# Fitting a minibinder to ribosomal protein uS8c

A histidine sits on a loop of our target, with binder side chains gathered around its ring. The target is the small ribosomal subunit protein uS8c from Chloroparvula, and the site runs from that histidine across a set of strands to a loop containing a proline.

Target sequence: MAKQKSPRHRRAVTSDAVADMMAQIQNGLLARRHSISINRTRVTTQVANLLLREGFIEAIVSPAPTSNVFALVLKYKANGAPAITGLQRISHPGLRVYVGAKELPRVLDGMGLVLLSTPLGVLNNYQARSSGVGGEVLGCFW

The binder is a helical protein of 63 residues.

Starting sequence: MTAEEKKEALARYLRENGEADQVELVERIFQAAKARGYSEQELQELMDELMQAYQDYVEAARQ

The predicted pose of the binder on its target:
Amino acid sequence: MAKQKSPRHRRAVTSDAVADMMAQIQNGLLARRHSISINRTRVTTQVANLLLREGFIEAIVSPAPTSNVFALVLKYKANGAPAITGLQRISHPGLRVYVGAKELPRVLDGMGLVLLSTPLGVLNNYQARSSGVGGEVLGCFW
Amino acid sequence: MTAEEKKEALARYLRENGEADQVELVERIFQAAKARGYSEQELQELMDELMQAYQDYVEAARQ
């Protein structure tokens, strides 16, 4: 009855983790949470660091690398509006969106951070362009 | 408790639980939120949520 032996065949590990993380962020922002707990994986760590670097979150609370979770400290402006104005998931297990390195410099005005799954890991558009790699577009934050 | 008192309580908790290196991070978070204009209540809520997050981490790390 239970089917739990096929995560690898779904090839959704990166996409599932990012989708879950994006949903948790969106839910946290809607609920006006100041922090949310994220399952620690290589991918969620990479996404968290990109969000921090780009100023979308205040901090990452990760006291020990052995912990299975870390917290994101969400950021709000004085008027109560979140620093992440919007986010959009792009690739799904059944509909992947892939871009080449040359297309990345045209990342949309006001879109902010575009996340790509590449052979080098999860990168933003700047990192992917400078590394000469394209990848699957996981989603974006603004 | 004031947000400042909550911050100090969290700092004490971190020092007592082997996470003293996190105290500087908590201070930076607090000061950044103040600079962004968080109200006293919002700062209190932030400290409460951080305390809970750190307590969860300390408990998980002991496993």

At the outset, binder Y38, E45, L46 and E49 surround the histidine, target H34. On the binder's second helix, I29 lies against the strands and R36 pairs with target E58. Binder Q22, Y54 and Y57 meet the proline, target P63.

All the structures and binding outcomes we discuss are computational estimates, and none has been measured. Each trial makes one substitution in the working design, meaning the best binder so far, and is judged against it.

## The histidine loop and the strands beside it

Briefly, what does L46F do to binding? It impairs it severely, by prediction. Binder L46, on the third helix, rests against target H34, and with phenylalanine there the complex cannot be modelled with confidence. The rigid ring may need more room than this spot offers.

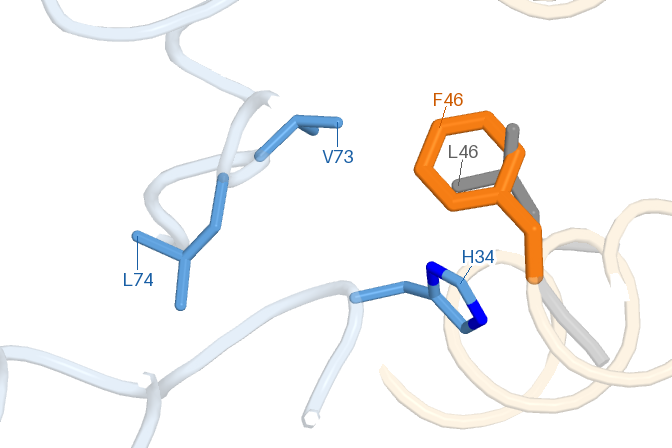
L46F is overlaid on the earlier pose, with the old side chain gray, the new one orange, and target H34, V73 and L74 blue. Throughout, dashed lines are the polar contacts of just the one model drawn; the discussion ignores those that don't recur across predictions.

What happens to binding in the I29V variant? It is predicted to go down sharply. Binder I29 lies against target A59 and V73, while the valine variant has no reliable placement. Valine keeps the branching but is a carbon shorter, which suggests that this nonpolar contact depends on reach.

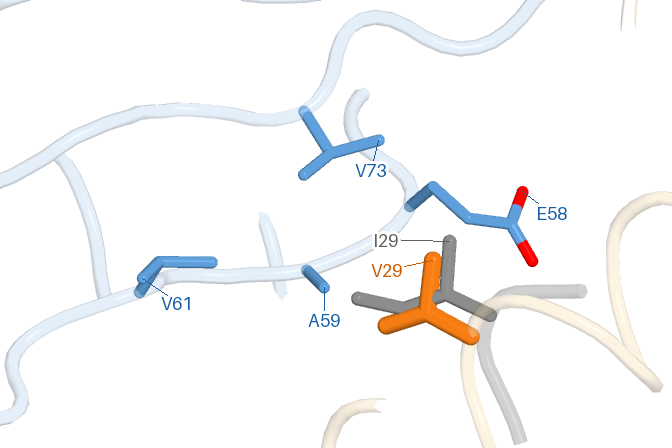
I29V is shown with target E58, A59, V61 and V73.

Is the L46N variant a poorer binder than the working design? Yes, it is predicted to be far poorer. Asparagine is close to leucine in size, but it puts a polar amide where hydrocarbon meets target H34, and no dependable complex emerges. Size alone seems insufficient.

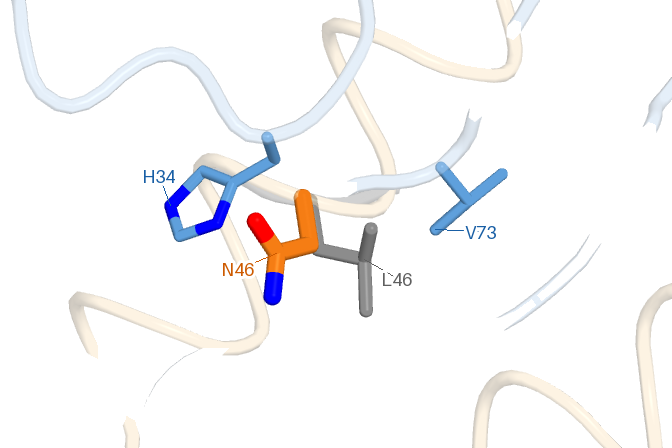
L46N is overlaid on the earlier pose beside target H34 and V73.

Tighter or looser binding after E49W? Much looser, in the prediction. Binder E49 lies along target R33 and H34, forms a salt bridge with R33, and hydrogen bonds to the backbone of H34 and S35. Tryptophan has neither the charge nor the accepting oxygens, which may be why the binder's position becomes uncertain.

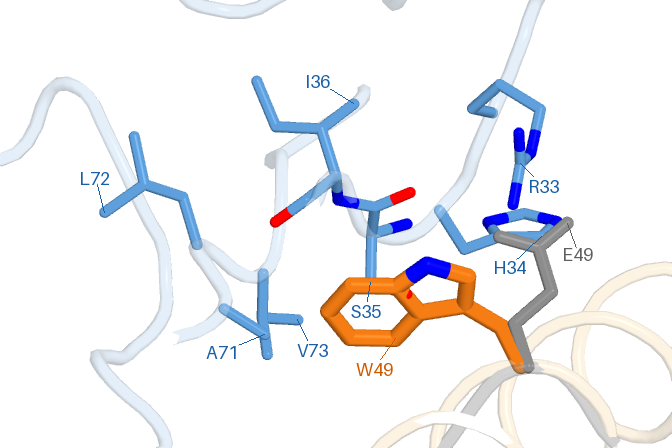
E49W is laid onto the earlier pose near target R33, H34 and S35.

E42Y and binding? Badly impaired, as computed. Binder E42 only grazes target H34, yet the tyrosine variant gives no trustworthy complex. So faint a contact does not explain so large a loss.

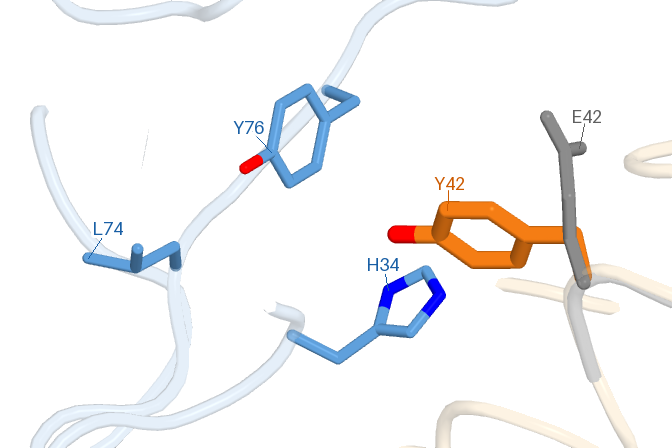
E42Y is overlaid on the earlier pose with target H34, L74 and Y76.

Where does binding go in the E49S variant? It is expected to fall steeply, and the bound arrangement is left in doubt. Serine can hydrogen bond, but it is neutral and probably too short to replace glutamate's links to target R33 and the nearby backbone. A small residue thus fails here as a large one does.

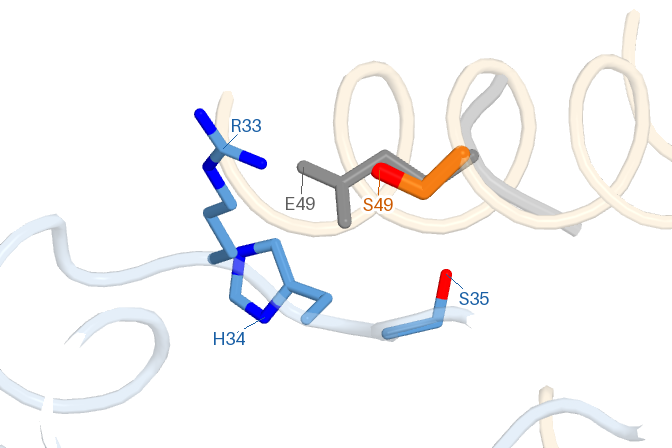
E49S is shown with target R33, H34 and S35.

Does Y57W make a poorer binder than the working design? Yes, a far poorer one by prediction, with no convincing placement. Binder Y57 touches target P63 and V69 and hydrogen bonds to the backbone of target A71. Tryptophan remains aromatic, but its wider ring and differently placed donor may not reproduce that fit.

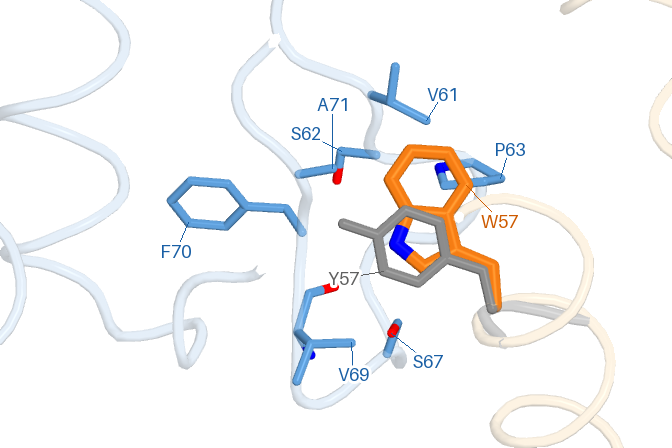
Y57W is laid onto the earlier pose near target P63, V69 and A71.

Is binding tighter or looser after R36M? The computed answer is much looser, and the complex is unresolved. Binder R36 forms a salt bridge with target E58, lies against target K75 despite their like charges, and hydrogen bonds to the target backbone at Y76 and, through its own backbone, A78. Methionine removes the repulsion, but losing arginine's polar contacts apparently costs more.

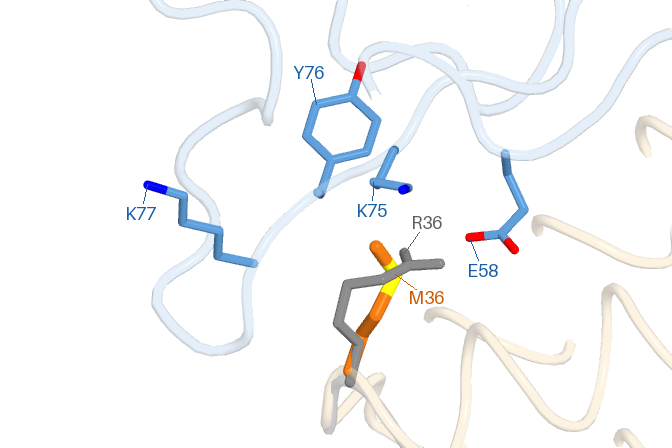
R36M is overlaid on the earlier pose with target E58, K75, Y76 and K77.

## Around the histidine ring

Briefly, how does L46I affect binding? It greatly impairs predicted binding. Isoleucine has the same atoms as the leucine that meets target H34, yet the variant cannot be placed reliably. Moving the branch next to the backbone may spoil the fit, either against the histidine or within the binder.

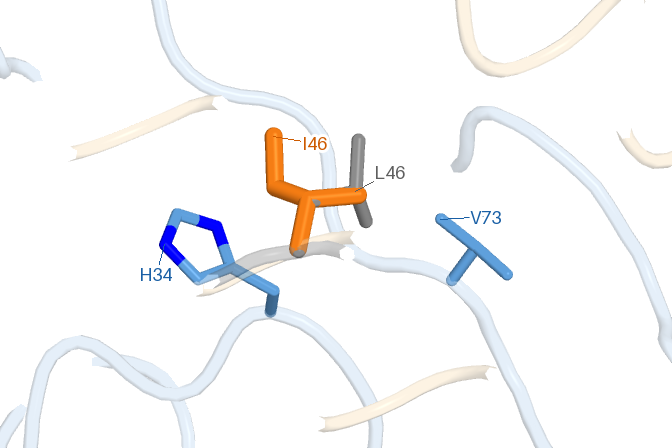
L46I is laid onto the earlier pose beside target H34 and V73.

What becomes of binding in the L46S variant? It is predicted to drop a long way, again without a credible complex. Serine offers little of the surface that leucine presents to target H34. Taken with phenylalanine, asparagine and isoleucine, it suggests that both leucine's shape and its nonpolar character matter.

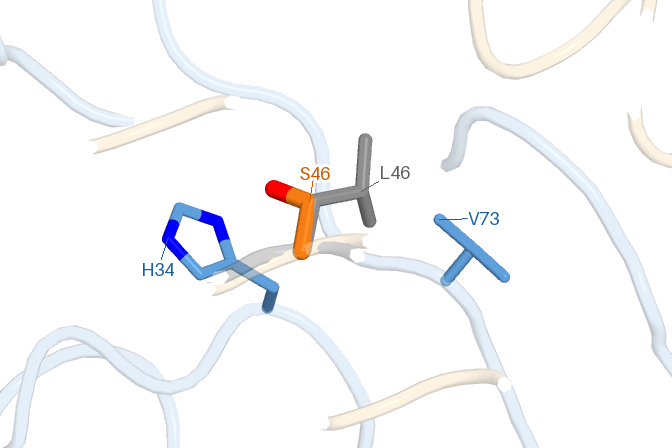
L46S is overlaid on the earlier pose near target H34 and V73.

Is the E49F variant a poorer binder than the working design? Yes, it is computed to be much poorer, and its position is unclear. Phenylalanine can make neither the salt bridge to target R33 nor glutamate's hydrogen bonds. Like tryptophan and serine it removes the carboxylate, which is the likeliest common cause.

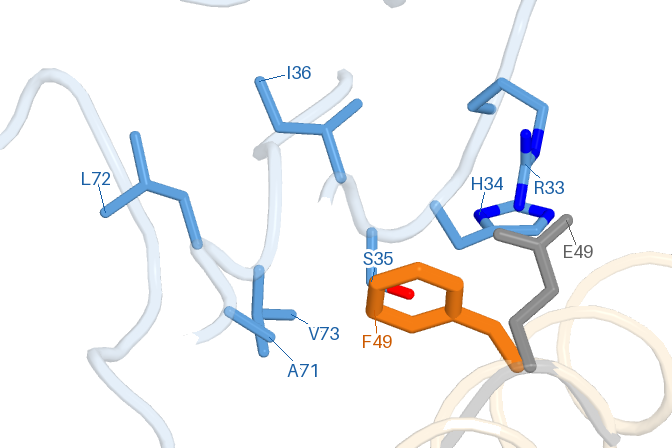
E49F is laid onto the earlier pose with target R33, H34 and S35.

Tighter or looser after E42D? Tighter, by prediction, so D42 enters the working design. Aspartate keeps the negative charge on a shorter side chain, near the start of the binder's third helix. Both residues merely brush target H34 in this comparison, so the contacts leave the gain unexplained.

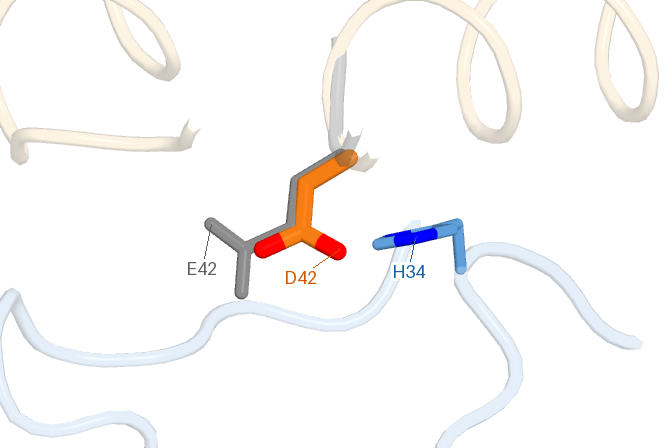
E42D is shown beside target H34.

In short, Y38L and binding? Strongly impaired in the model, which yields no secure complex. Binder Y38, in the loop between the second and third helices, rests against target H34 and Y76 and hydrogen bonds to the latter's backbone. Leucine gives up the flat ring and the hydroxyl together, and either loss could matter.

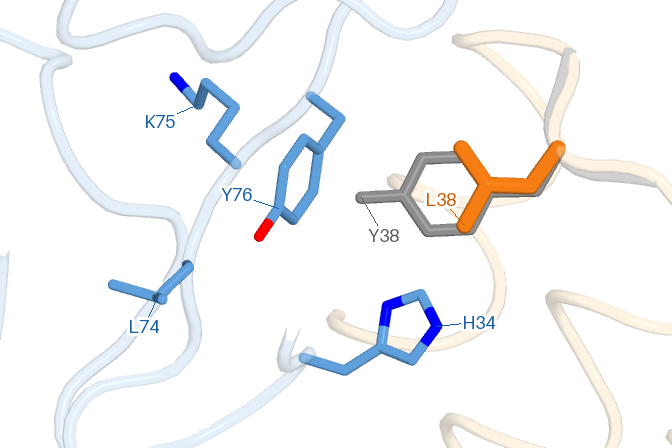
Y38L is overlaid on the earlier pose near target H34, L74, K75 and Y76.

## Across the strands to the proline loop

What happens to binding with I29M? It is expected to go far down. In the working design, I29 contacts target E58, A59 and V73, whereas the methionine variant has no clear placement. Since shorter valine and longer, more flexible methionine both fail, this patch seems to favor isoleucine's particular shape.

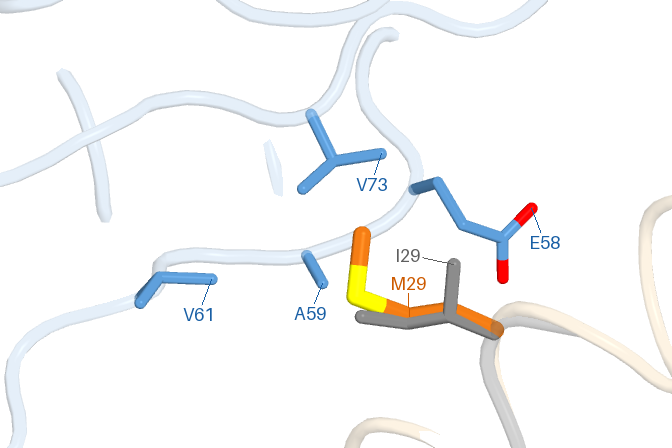
I29M is laid onto the earlier pose with target E58, A59, V61 and V73.

Does A32Y give a poorer binder than the working design? Yes, a much poorer one is predicted. Binder A32 scarcely reaches target E58, so there is little contact to lose, yet tyrosine leaves the complex uncertain. Crowding by the ring is plausible, though the contacts cannot confirm it.

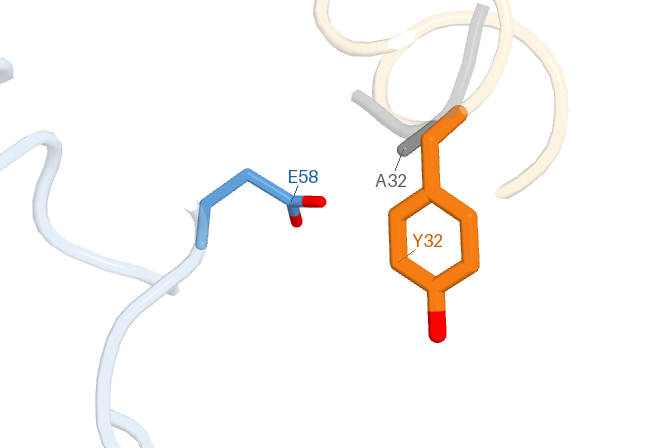
A32Y is overlaid on the earlier pose beside target E58.

Tighter or looser binding after A53F? Much tighter, by prediction, and F53 joins D42 in the working design. Alanine only skims target A71, while phenylalanine reaches from the third helix to target V61, P63, V69, F70 and A71. The ring probably buries a nonpolar patch that alanine leaves unfilled. Elsewhere, binder E45 gains a hydrogen bond to target H34 and binder E49 gains one to target S35, so the whole helix may sit better.

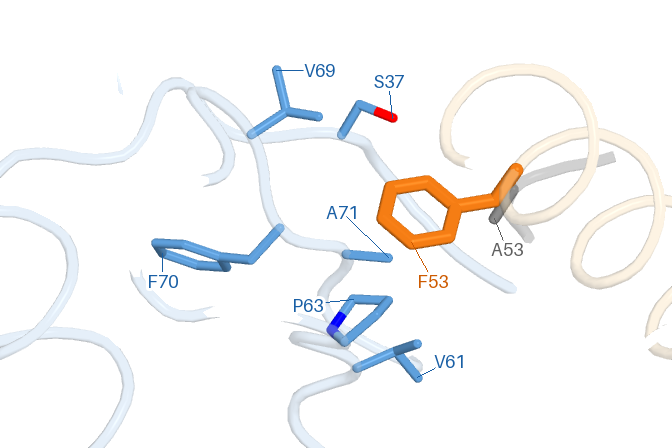
A53F is shown with target S37, V61, P63, V69, F70 and A71.

Briefly, what does L25V do to binding? It impairs it, as computed, so leucine stays. Binder L25 extends from the second helix to target V61, whereas valine keeps no lasting contact with the target. The shorter side chain presumably cannot span the gap.

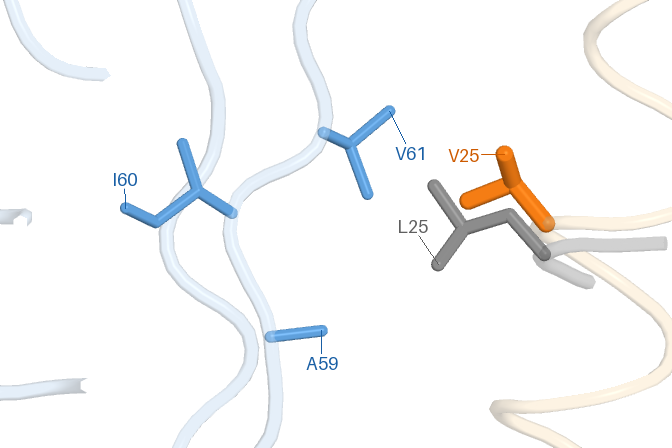
L25V is shown with target A59, I60 and V61.

What happens to binding in the A32K variant? It is predicted to stay about where it is, and the working design keeps A32. Where alanine hardly meets target E58, lysine lies against it and forms a salt bridge. However, binder R28 loses its own bridge to that glutamate, and binder R36 loses its backbone hydrogen bond with target A78. The new bridge appears simply to replace an existing one.

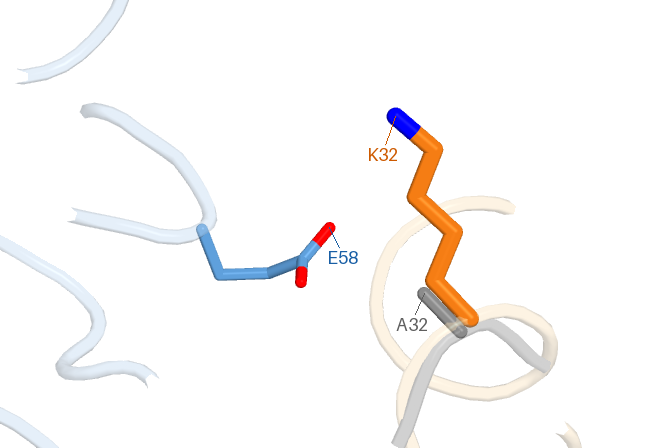
A32K is shown beside target E58.

Is the E19L variant a poorer binder than the working design? No, it is predicted to be a better one, and L19 is kept. Glutamate only grazes target P63, while leucine settles against it, plausibly because hydrocarbon suits proline's nonpolar ring. Binder Q22 also gains a hydrogen bond to the backbone of target S62, and binder F53 now touches target S37, although binder R36 loses its backbone bond with target A78.

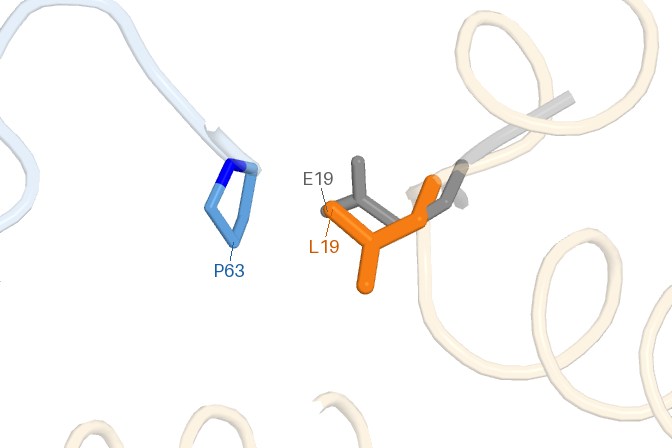
E19L is shown beside target P63.

## The whole interface

The best design overall is E19L+E42D+A53F. It is predicted to bind far better than the start, and its interface is modelled with confidence.

Final sequence: MTAEEKKEALARYLRENGLADQVELVERIFQAAKARGYSEQDLQELMDELMQFYQDYVEAARQ

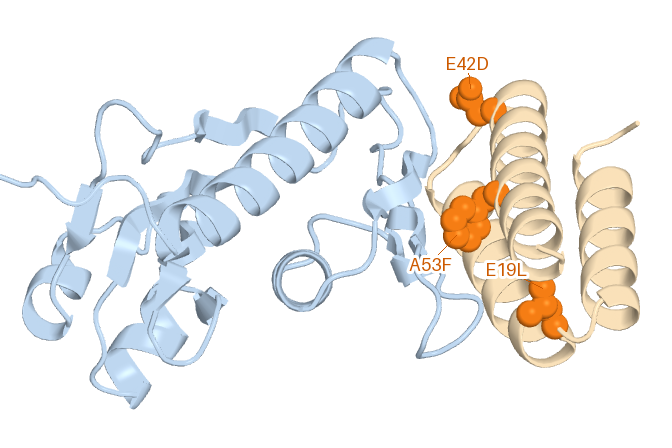
The final complex shows the target in pale blue, the binder in pale orange, and side chains that differ from the start as orange spheres.

So what does this target want from a binder? Over the strands and the proline loop, the predictions favor nonpolar side chains with the reach to fit. Phenylalanine at binder position 53 covers the patch around target V61, P63 and V69 and brings the largest gain. Binder L19 meets target P63, binder L25 meets target V61, and binder I29 meets target A59 and V73. At binder position 57, tyrosine is preferred to tryptophan.

Around target H34, the predictions favor tyrosine at binder position 38, aspartate at 42 and leucine at 46. They also favor complementary charges, with binder E49 facing target R33 and binder R36 facing target E58.

They argue against removing those charges, shortening the side chains at binder positions 25 and 29, or placing tyrosine at 32 or 42, and they give no reward for offering target E58 another positive partner. Even close chemical relatives deserve caution where a side chain already fits: the predicted gains here all come from positions that previously made only a glancing contact.